# A nanobody against ribosome-binding factor A: review of the interface

The starting design was a 126-residue nanobody that sat across a helix and neighbouring strands of ribosome-binding factor A from Candidatus Jorgensenbacteria. All structures and binding effects described here were computed, not measured.

Target sequence: MRSHHNEKLASVIEHELNLILVRDFNFGGAIVTILDATVSKDNLKARVRLGIIPYIKEVEAFMEIKKREREIRHKILKNTRLRAVPKLFFEIVQEQKTETA

Starting nanobody: QVQLVESGGGPVEAGGSLRLSCAASGRTSGIISMAWFRQAPGKEREFLSVLRWSSGAISIADSVKGRFTMSRDPAKITVYLQMNGLKPEDTAVYYCAALVPREPSGTDTPDGGLDWGQGTQVTVSS

Structure prediction before any mutation:
């Protein structure tokens, strides 16, 4: 049951977060992709893994998202049926680089 | 993790120049990028520049492009911020950050892969 609840919560967060990132952010031409979201066992924290391209834009875009974390949670709460939104912890995922430069 | 030490800050007159350094130590082999930020009193931390370690590619924020440049010394695992034409609005604490992989153990980290230095104060007088 708790695993099922955590999966539903993560899915709602991921969906609404995608909409927020498209509507309310300007990443200067970078593409930000949510790779997955997972919610802690106690439902207090969510880990959101991000892919950002081009790679030179990673740090800048990441910090823009991170600094607006409280605003993002407020919008998720407002725009969904959730009673509470876990604190969001964003993480940049480095994809395996198999080709090249 | 990675320890970062900024240096080179201090007082400078308007129109002057400073070069900041950020030396990385510890587990430096995993560094993906190193970046400069600054934070003026009462303001949010502002991105200035980033260098991607593997390629040496650099991006500079538009607000300081033409005045600030970034470089590195790979033998010393050190990046530099050359600041020219300094203005009183450049007064801030300047921070170095390094993007490094985190362990996949599921540890919730508040910084999401960034390690930060302590900062160095730059004060530009008119």
């Amino acid at each position: 049951m708790r695993s099922h609840h955590n999966e539903k919560l993560a899915s709602v967060i991921e969906h609404e977060l995608n909409l927020i990132l498209v509507r309310d952010f300007n990443f200067g031409g970078a593409i930000v992709t949510i790779l997955d979201a997972t919610v802690s066992k106690d439902n207090l924290k969510a880990r959101v893994r991000l892919g950002i391209i081009p790679y030179i834009k990673e740090v800048e875009a990441f910090m823009e998202i991170k600094k607006r974390e409280r605003e993002i949670r407020h919008k998720i709460l407002k725009n969904t049926r959730l009673r509470a939104v876990p604190k969001l912890f964003f993480e940049i995922v480095q994809e395996q680089k198999t080709e090249t430069a | 993790q990675v320890q970062l030490v900024e240096s080179g800050g201090g007082p400078v007159e308007a129109g002057g120049s400073l070069r900041l350094s950020c030396a990385a130590s510890g587990r430096t082999s995993g560094i993906i990028s190193m970046a400069w930020f600054r934070q003026a009193p009462g303001k949010e931390r502002e991105f200035l520049s980033v260098l991607r370690w593997s390629s040496g590619a650099i991006s500079i924020a538009d607000s300081v492009k033409g005045r600030f440049t970034m470089s590195r010394d790979p033998a010393k695992i050190t990046v530099y911020l050359q600041m020219n034409g300094l203005k009183p609005e450049d007064t801030a604490v300047y921070y170095c950050a390094a993007l490094v992989p985190r362990e996949p153990s599921g540890t919730d980290t508040p910084d999401g892969g960034l390690d930060w230095g302590q900062g160095t104060q730059v004060t530009v007088s008119s």

Numbering is sequential along each chain and follows no antibody scheme. Binder framework residues F37, F47 and W116, with V50 and S59 of CDR2 and L99 and L114 of CDR3, covered the target helix at I56, V59, E60, F62 and M63. Binder R52, D108 and D111 formed salt bridges with target E58, K45 and K66, respectively, while I32 of CDR1 rested against target Q94.

## The strand face and the helix

The first candidate carried D108L, replacing the CDR3 aspartate paired with target K45. It was predicted to bind more tightly than the starting design and became the running best. L108 lay against target K45, R47 and F89, suggesting that an aromatic ring and the aliphatic stems of basic residues offered more than the exposed salt bridge had.

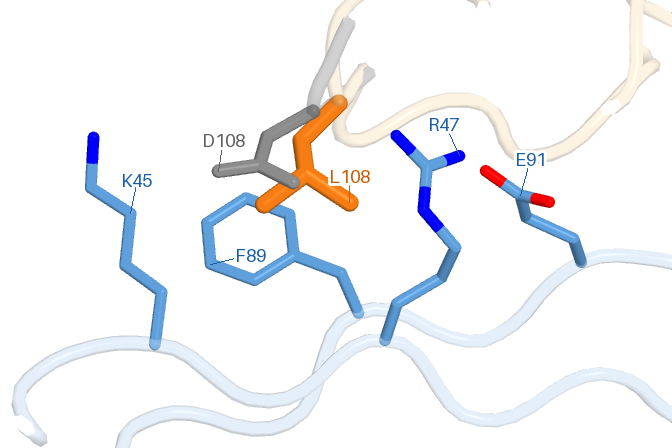
D108L, with the old side chain gray, the new one orange, and target K45, R47, F89 and E91 blue. In every panel, a dashed line is a polar contact in that particular model; only those that persist from model to model count as bonds in the text.

Next came A35Y with P110I. Binder A35 had grazed target V59, and P110 had grazed target K66 and F89. The pair greatly worsened predicted binding, and no reliable pose emerged. Tyrosine may have crowded the helix, or losing proline may have loosened CDR3.

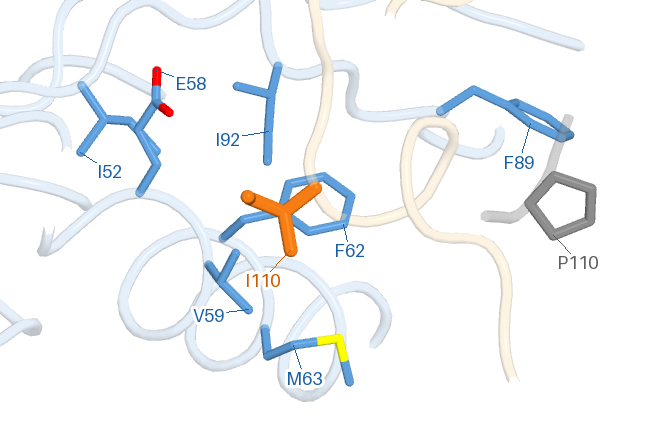
P110I laid onto the earlier pose, with target residues including F62, F89 and I92.

A35M and R52L replaced the same alanine and the CDR2 arginine that met target Y55 and E58. In the modelled complex, this variant bound far less favorably than the running best and could not be placed with confidence. Bulk at position 35 was again a suspect, but so was the lost salt bridge.

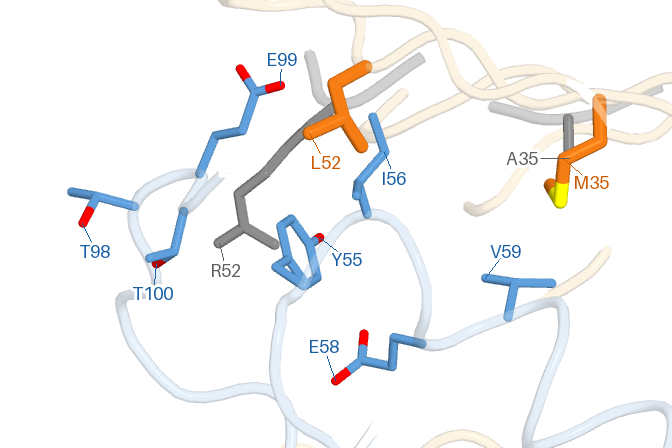
R52L and A35M near target Y55, I56, E58 and V59.

I32L altered the CDR1 residue resting on target Q94. It was predicted to enhance affinity and was carried forward with D108L. L32 had no steady target contact, so the contacts did not explain the gain.

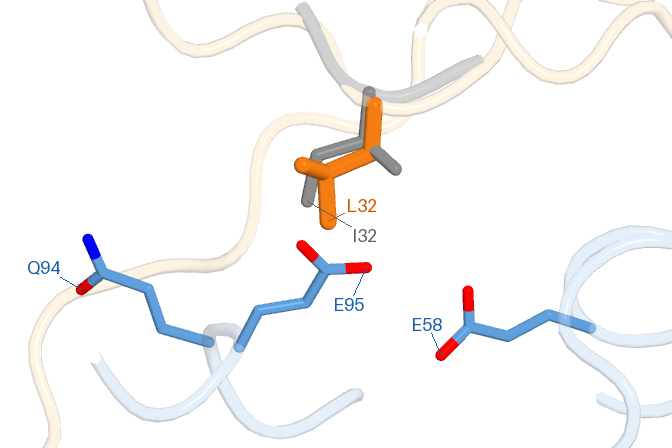
I32L near target E58, Q94 and E95.

## CDR3 along the strand edge

P104V replaced a binder proline that lightly touched target R47 and R49. The computed interface was about as favorable as that of the running best, and the replacement was not kept. Valine packed against target R49, and the backbone of binder T109 gained a hydrogen bond to target E91, without evident net benefit.

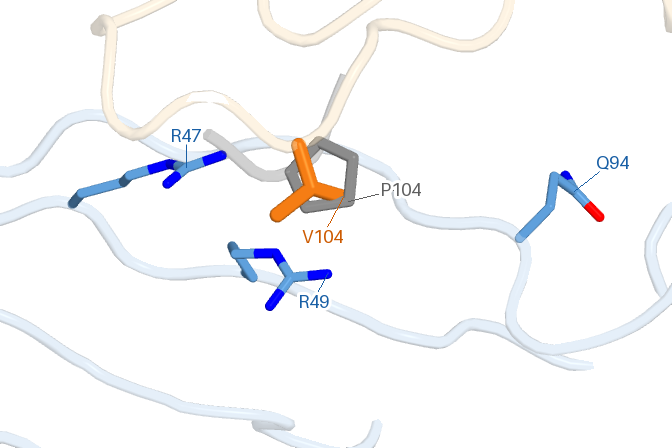
P104V with target R47, R49 and Q94.

G112S and L114I came together. Binder G112 had shared a backbone hydrogen bond with target I92, while L114 had covered target V59, F62 and M63. Affinity was estimated to be far lower than that of the running best. With no dependable pose, this candidate alone could not show which replacement was responsible.

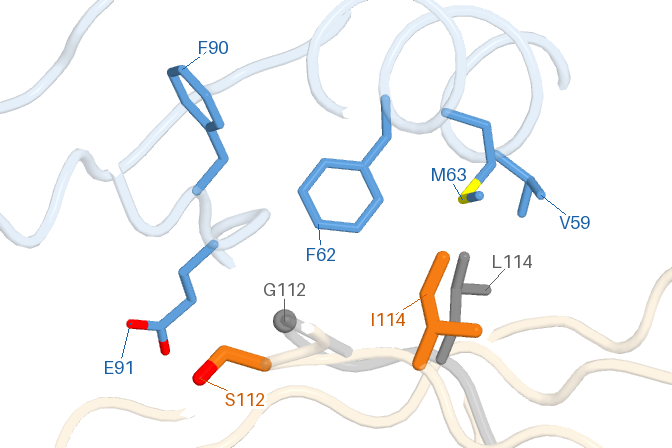
L114I and G112S with target V59, F62, M63, F90 and E91.

P110L replaced the proline whose backbone was hydrogen-bonded to target K66. The result was predicted to be a much looser binder than the running best. Leucine reached target I92 and binder R52 bonded to target Q94, but the K66 bond disappeared. So did the backbone bond from binder R45 to target K67 and the packing of binder L99 on target E58. Proline's rigid ring probably helped position the loop.

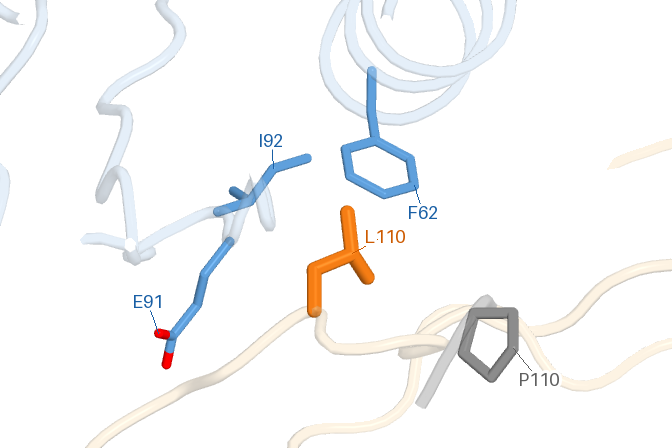
P110L near target F62, E91 and I92, with the old binder laid onto the new pose.

G112S was then considered alone, at the glycine bonded to the backbone of target I92. It worsened predicted binding relative to the running best. Serine lost that bond and only brushed target F62, K66, F90 and E91, while binder R45 lost its bond to target K67. A close approach to the strand may have required glycine's small size or backbone freedom.

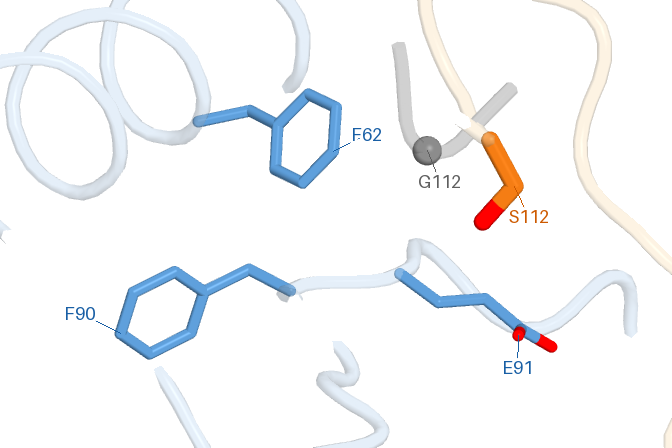
G112S beside target F62, F90 and E91.

G113A added a methyl group to the neighbouring binder glycine, which had no lasting target contact. This variant was modelled to bind less favorably than the running best. Alanine skimmed target F62 and I92, and binder D111 gained a salt bridge with target K66, but binder G112 and R45 lost their bonds to target I92 and K67. This glycine probably mattered through the shape of the loop.

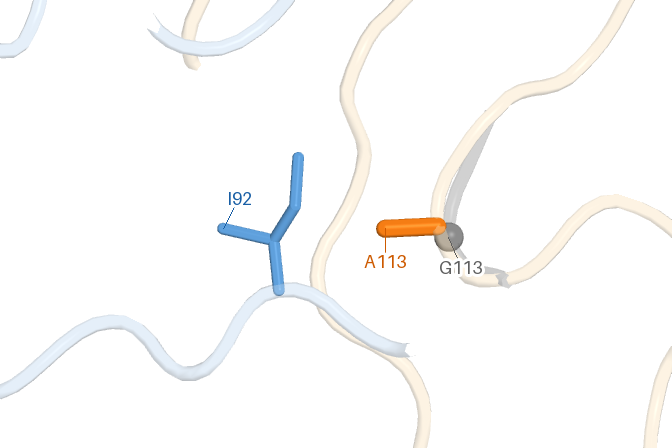
G113A beside target I92.

## Around the helix and target E91

I58A shortened a CDR2 residue that only just reached target I56. It was predicted to reduce affinity relative to the running best. Alanine made no stable target contact, and the bond from binder R45 to target K67 was again lost. The isoleucine may have supported the nanobody's own structure.

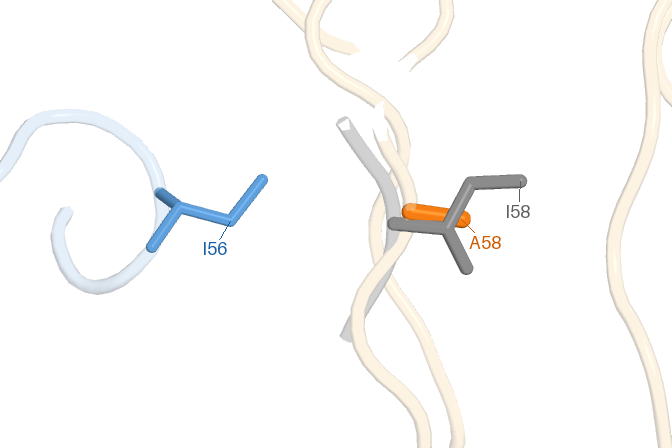
I58A near target I56.

P101L and L114I replaced a CDR3 proline lying on target Q94 and the leucine over target V59, F62 and M63. The computed interface was better than that of the running best, so both joined D108L and I32L. The pose shifted, with L101 against target E91 and I114 against target F62 and M63. Binder S33 gained hydrogen bonds to target Y55 and Q94, and binder F37 reached target E60. Meanwhile, binder V50 left target I56 and V59, and R45 lost its bond to target K67, which was evidently dispensable here. The new seating may explain the gain, though neither replacement could be credited alone.

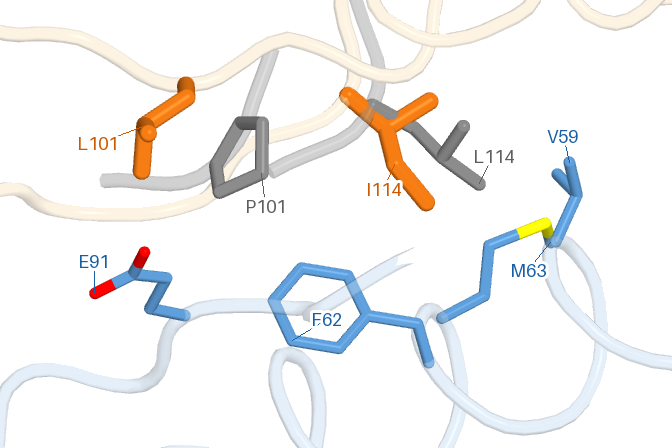
L114I and P101L with target V59, F62, M63 and E91, the old binder laid onto the new pose.

L101T exchanged the leucine on target E91 for a smaller, polar residue. Estimated affinity was far below that of the new running best. Threonine held no steady contact, and the pose moved. Binder S33 lost its hydrogen bonds and F37 left target E60, although other contacts formed, including a salt bridge from binder E44 to target K67. Leucine's reach may have helped hold the previous orientation.

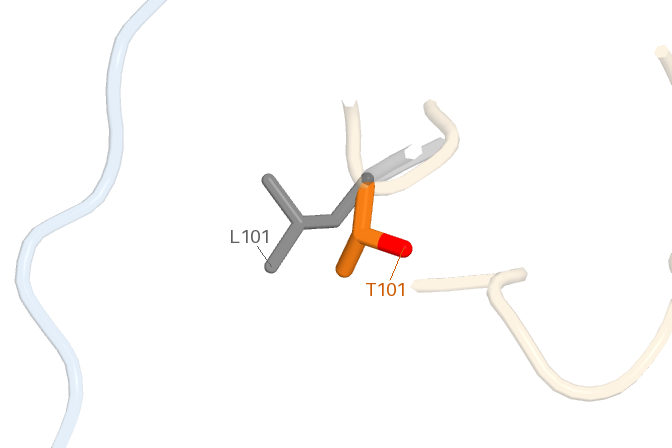
L101T with the old binder laid onto the new pose and no target residue close enough to draw.

## Around target Y55, F90 and Q94

L32N put an amide in place of the CDR1 leucine that grazed target I92 and Q94. This candidate was predicted to bind much more loosely than the running best, and its placement was uncertain. Since leucine had touched so little, its hydrophobic bulk may have served to organize the binder's loops.

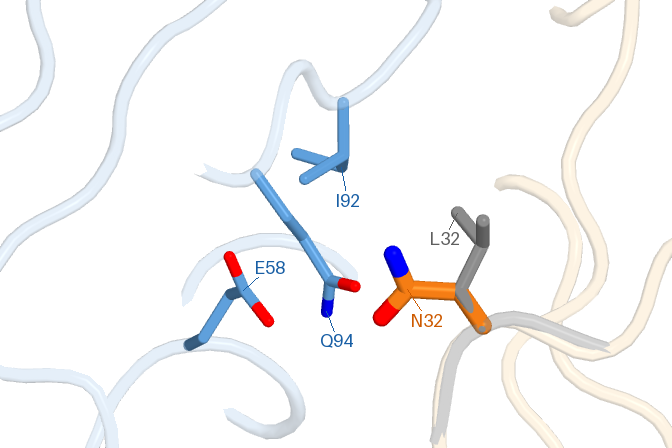
L32N laid onto the earlier pose, near target E58, I92 and Q94.

G112V returned to the CDR3 glycine, whose backbone now bonded to target K66 and to the backbone of target F90. It sharply worsened predicted binding. Valine kept the F90 bond and packed on target F62, E91 and I92, but the K66 bond went and binder L101 left target E91. As with serine, a side chain here seemed to disturb the loop's fit.

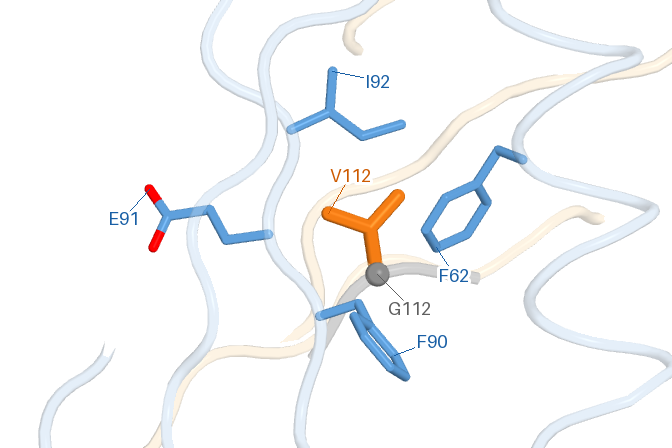
G112V among target F62, F90, E91 and I92.

L51D introduced a charge at the CDR2 residue whose backbone bonded to target Y55. The modelled complex was far less favorable than that of the running best. The pose shifted, D51 made no lasting contact, and binder S33 and R52 also lost their bonds to Y55. Binder D111 moved away from the like-charged target E69, but this did not compensate. Leucine probably anchored CDR2 in the nanobody's core, where a charge would be costly.

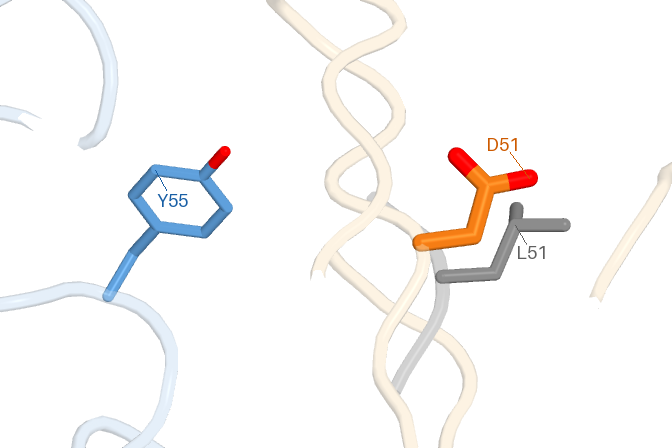
L51D near target Y55.

V50R and L51I changed the binder valine lying against target Y55 and the adjacent leucine bonded to it. Together they were predicted to reduce affinity greatly, and no trustworthy pose was found. A long, charged arginine may have fitted poorly against the helix, although its effect was not separated from that of isoleucine.

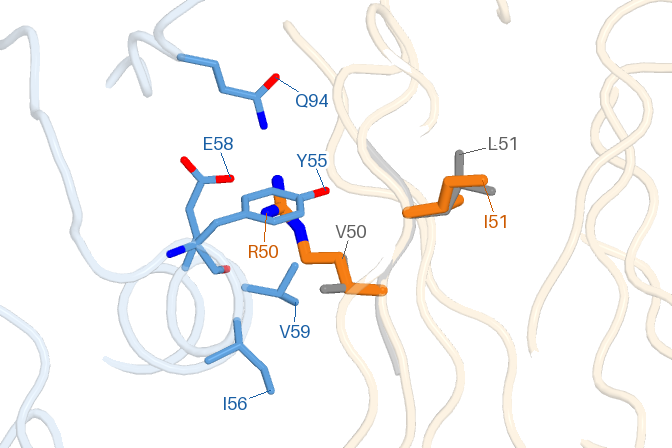
V50R and L51I laid onto the earlier pose, near target Y55, I56, E58, V59 and Q94.

L32I restored the original CDR1 residue where leucine lightly touched target I92 and Q94. The computed interface was far worse than that of the running best. Isoleucine again packed on target Q94, but binder S33 lost its bonds to target Y55 and Q94, and binder V50 left Y55. Branching next to the backbone may have suited CDR1 poorly, consistent with the earlier preference for leucine.

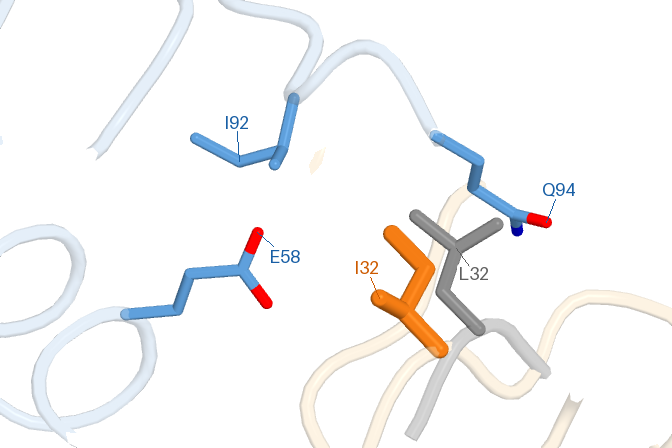
L32I near target E58, I92 and Q94.

S33Q lengthened the CDR1 residue that bridged target Y55 and Q94. Affinity was estimated to be much lower than that of the running best. Glutamine bonded instead to target E58 and the Y55 backbone, in a shifted pose. Some contacts were gained, but binder F37, F47 and V50 lost their packing on target E60, I56 and Y55, respectively. The longer side chain probably unseated the binder from its position on the helix.

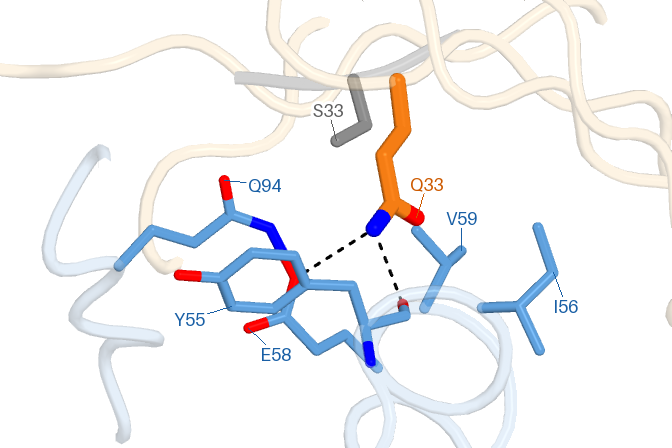
S33Q with target Y55, I56, E58, V59 and Q94.

## The whole interface

The best design carried I32L, P101L, D108L and L114I. It was predicted to bind far better than the starting design, with a confidently modelled interface.

Final nanobody: QVQLVESGGGPVEAGGSLRLSCAASGRTSGILSMAWFRQAPGKEREFLSVLRWSSGAISIADSVKGRFTMSRDPAKITVYLQMNGLKPEDTAVYYCAALVLREPSGTLTPDGGIDWGQGTQVTVSS

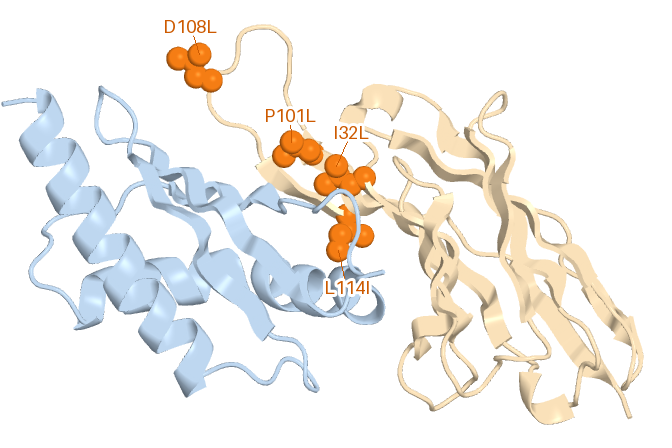
The final complex, with the target pale blue, the binder pale orange and side chains that differ from the start as orange spheres.

The predictions favored hydrophobic cover over the target helix at I56, V59, F62 and M63, supplied by binder F37, F47, L99, I114 and W116. Around target Y55 and Q94, they favored a short hydrogen-bonding serine at binder position 33 and leucines at 32 and 51, with V50 and R52 packed alongside.

Along the strands, they favored leucine at binder position 101, proline at 110 and glycines at 112 and 113, with the G112 backbone bonded to target F90 and K66, and binder D111 paired with K66. Leucine was preferred to aspartate at binder position 108, although T109 was the residue lying across target R47 and F89 in the final pose.

The predictions argued against side chains at binder positions 112 and 113, the polar replacements tried at 32, 51 and 101, lengthening 33 and trimming I58. Bulk at 35 and charge at 50 were also suspect, but were tested only in pairs. Extra local contacts were generally not favored when they displaced the hydrogen bonds of binder S33 or G112.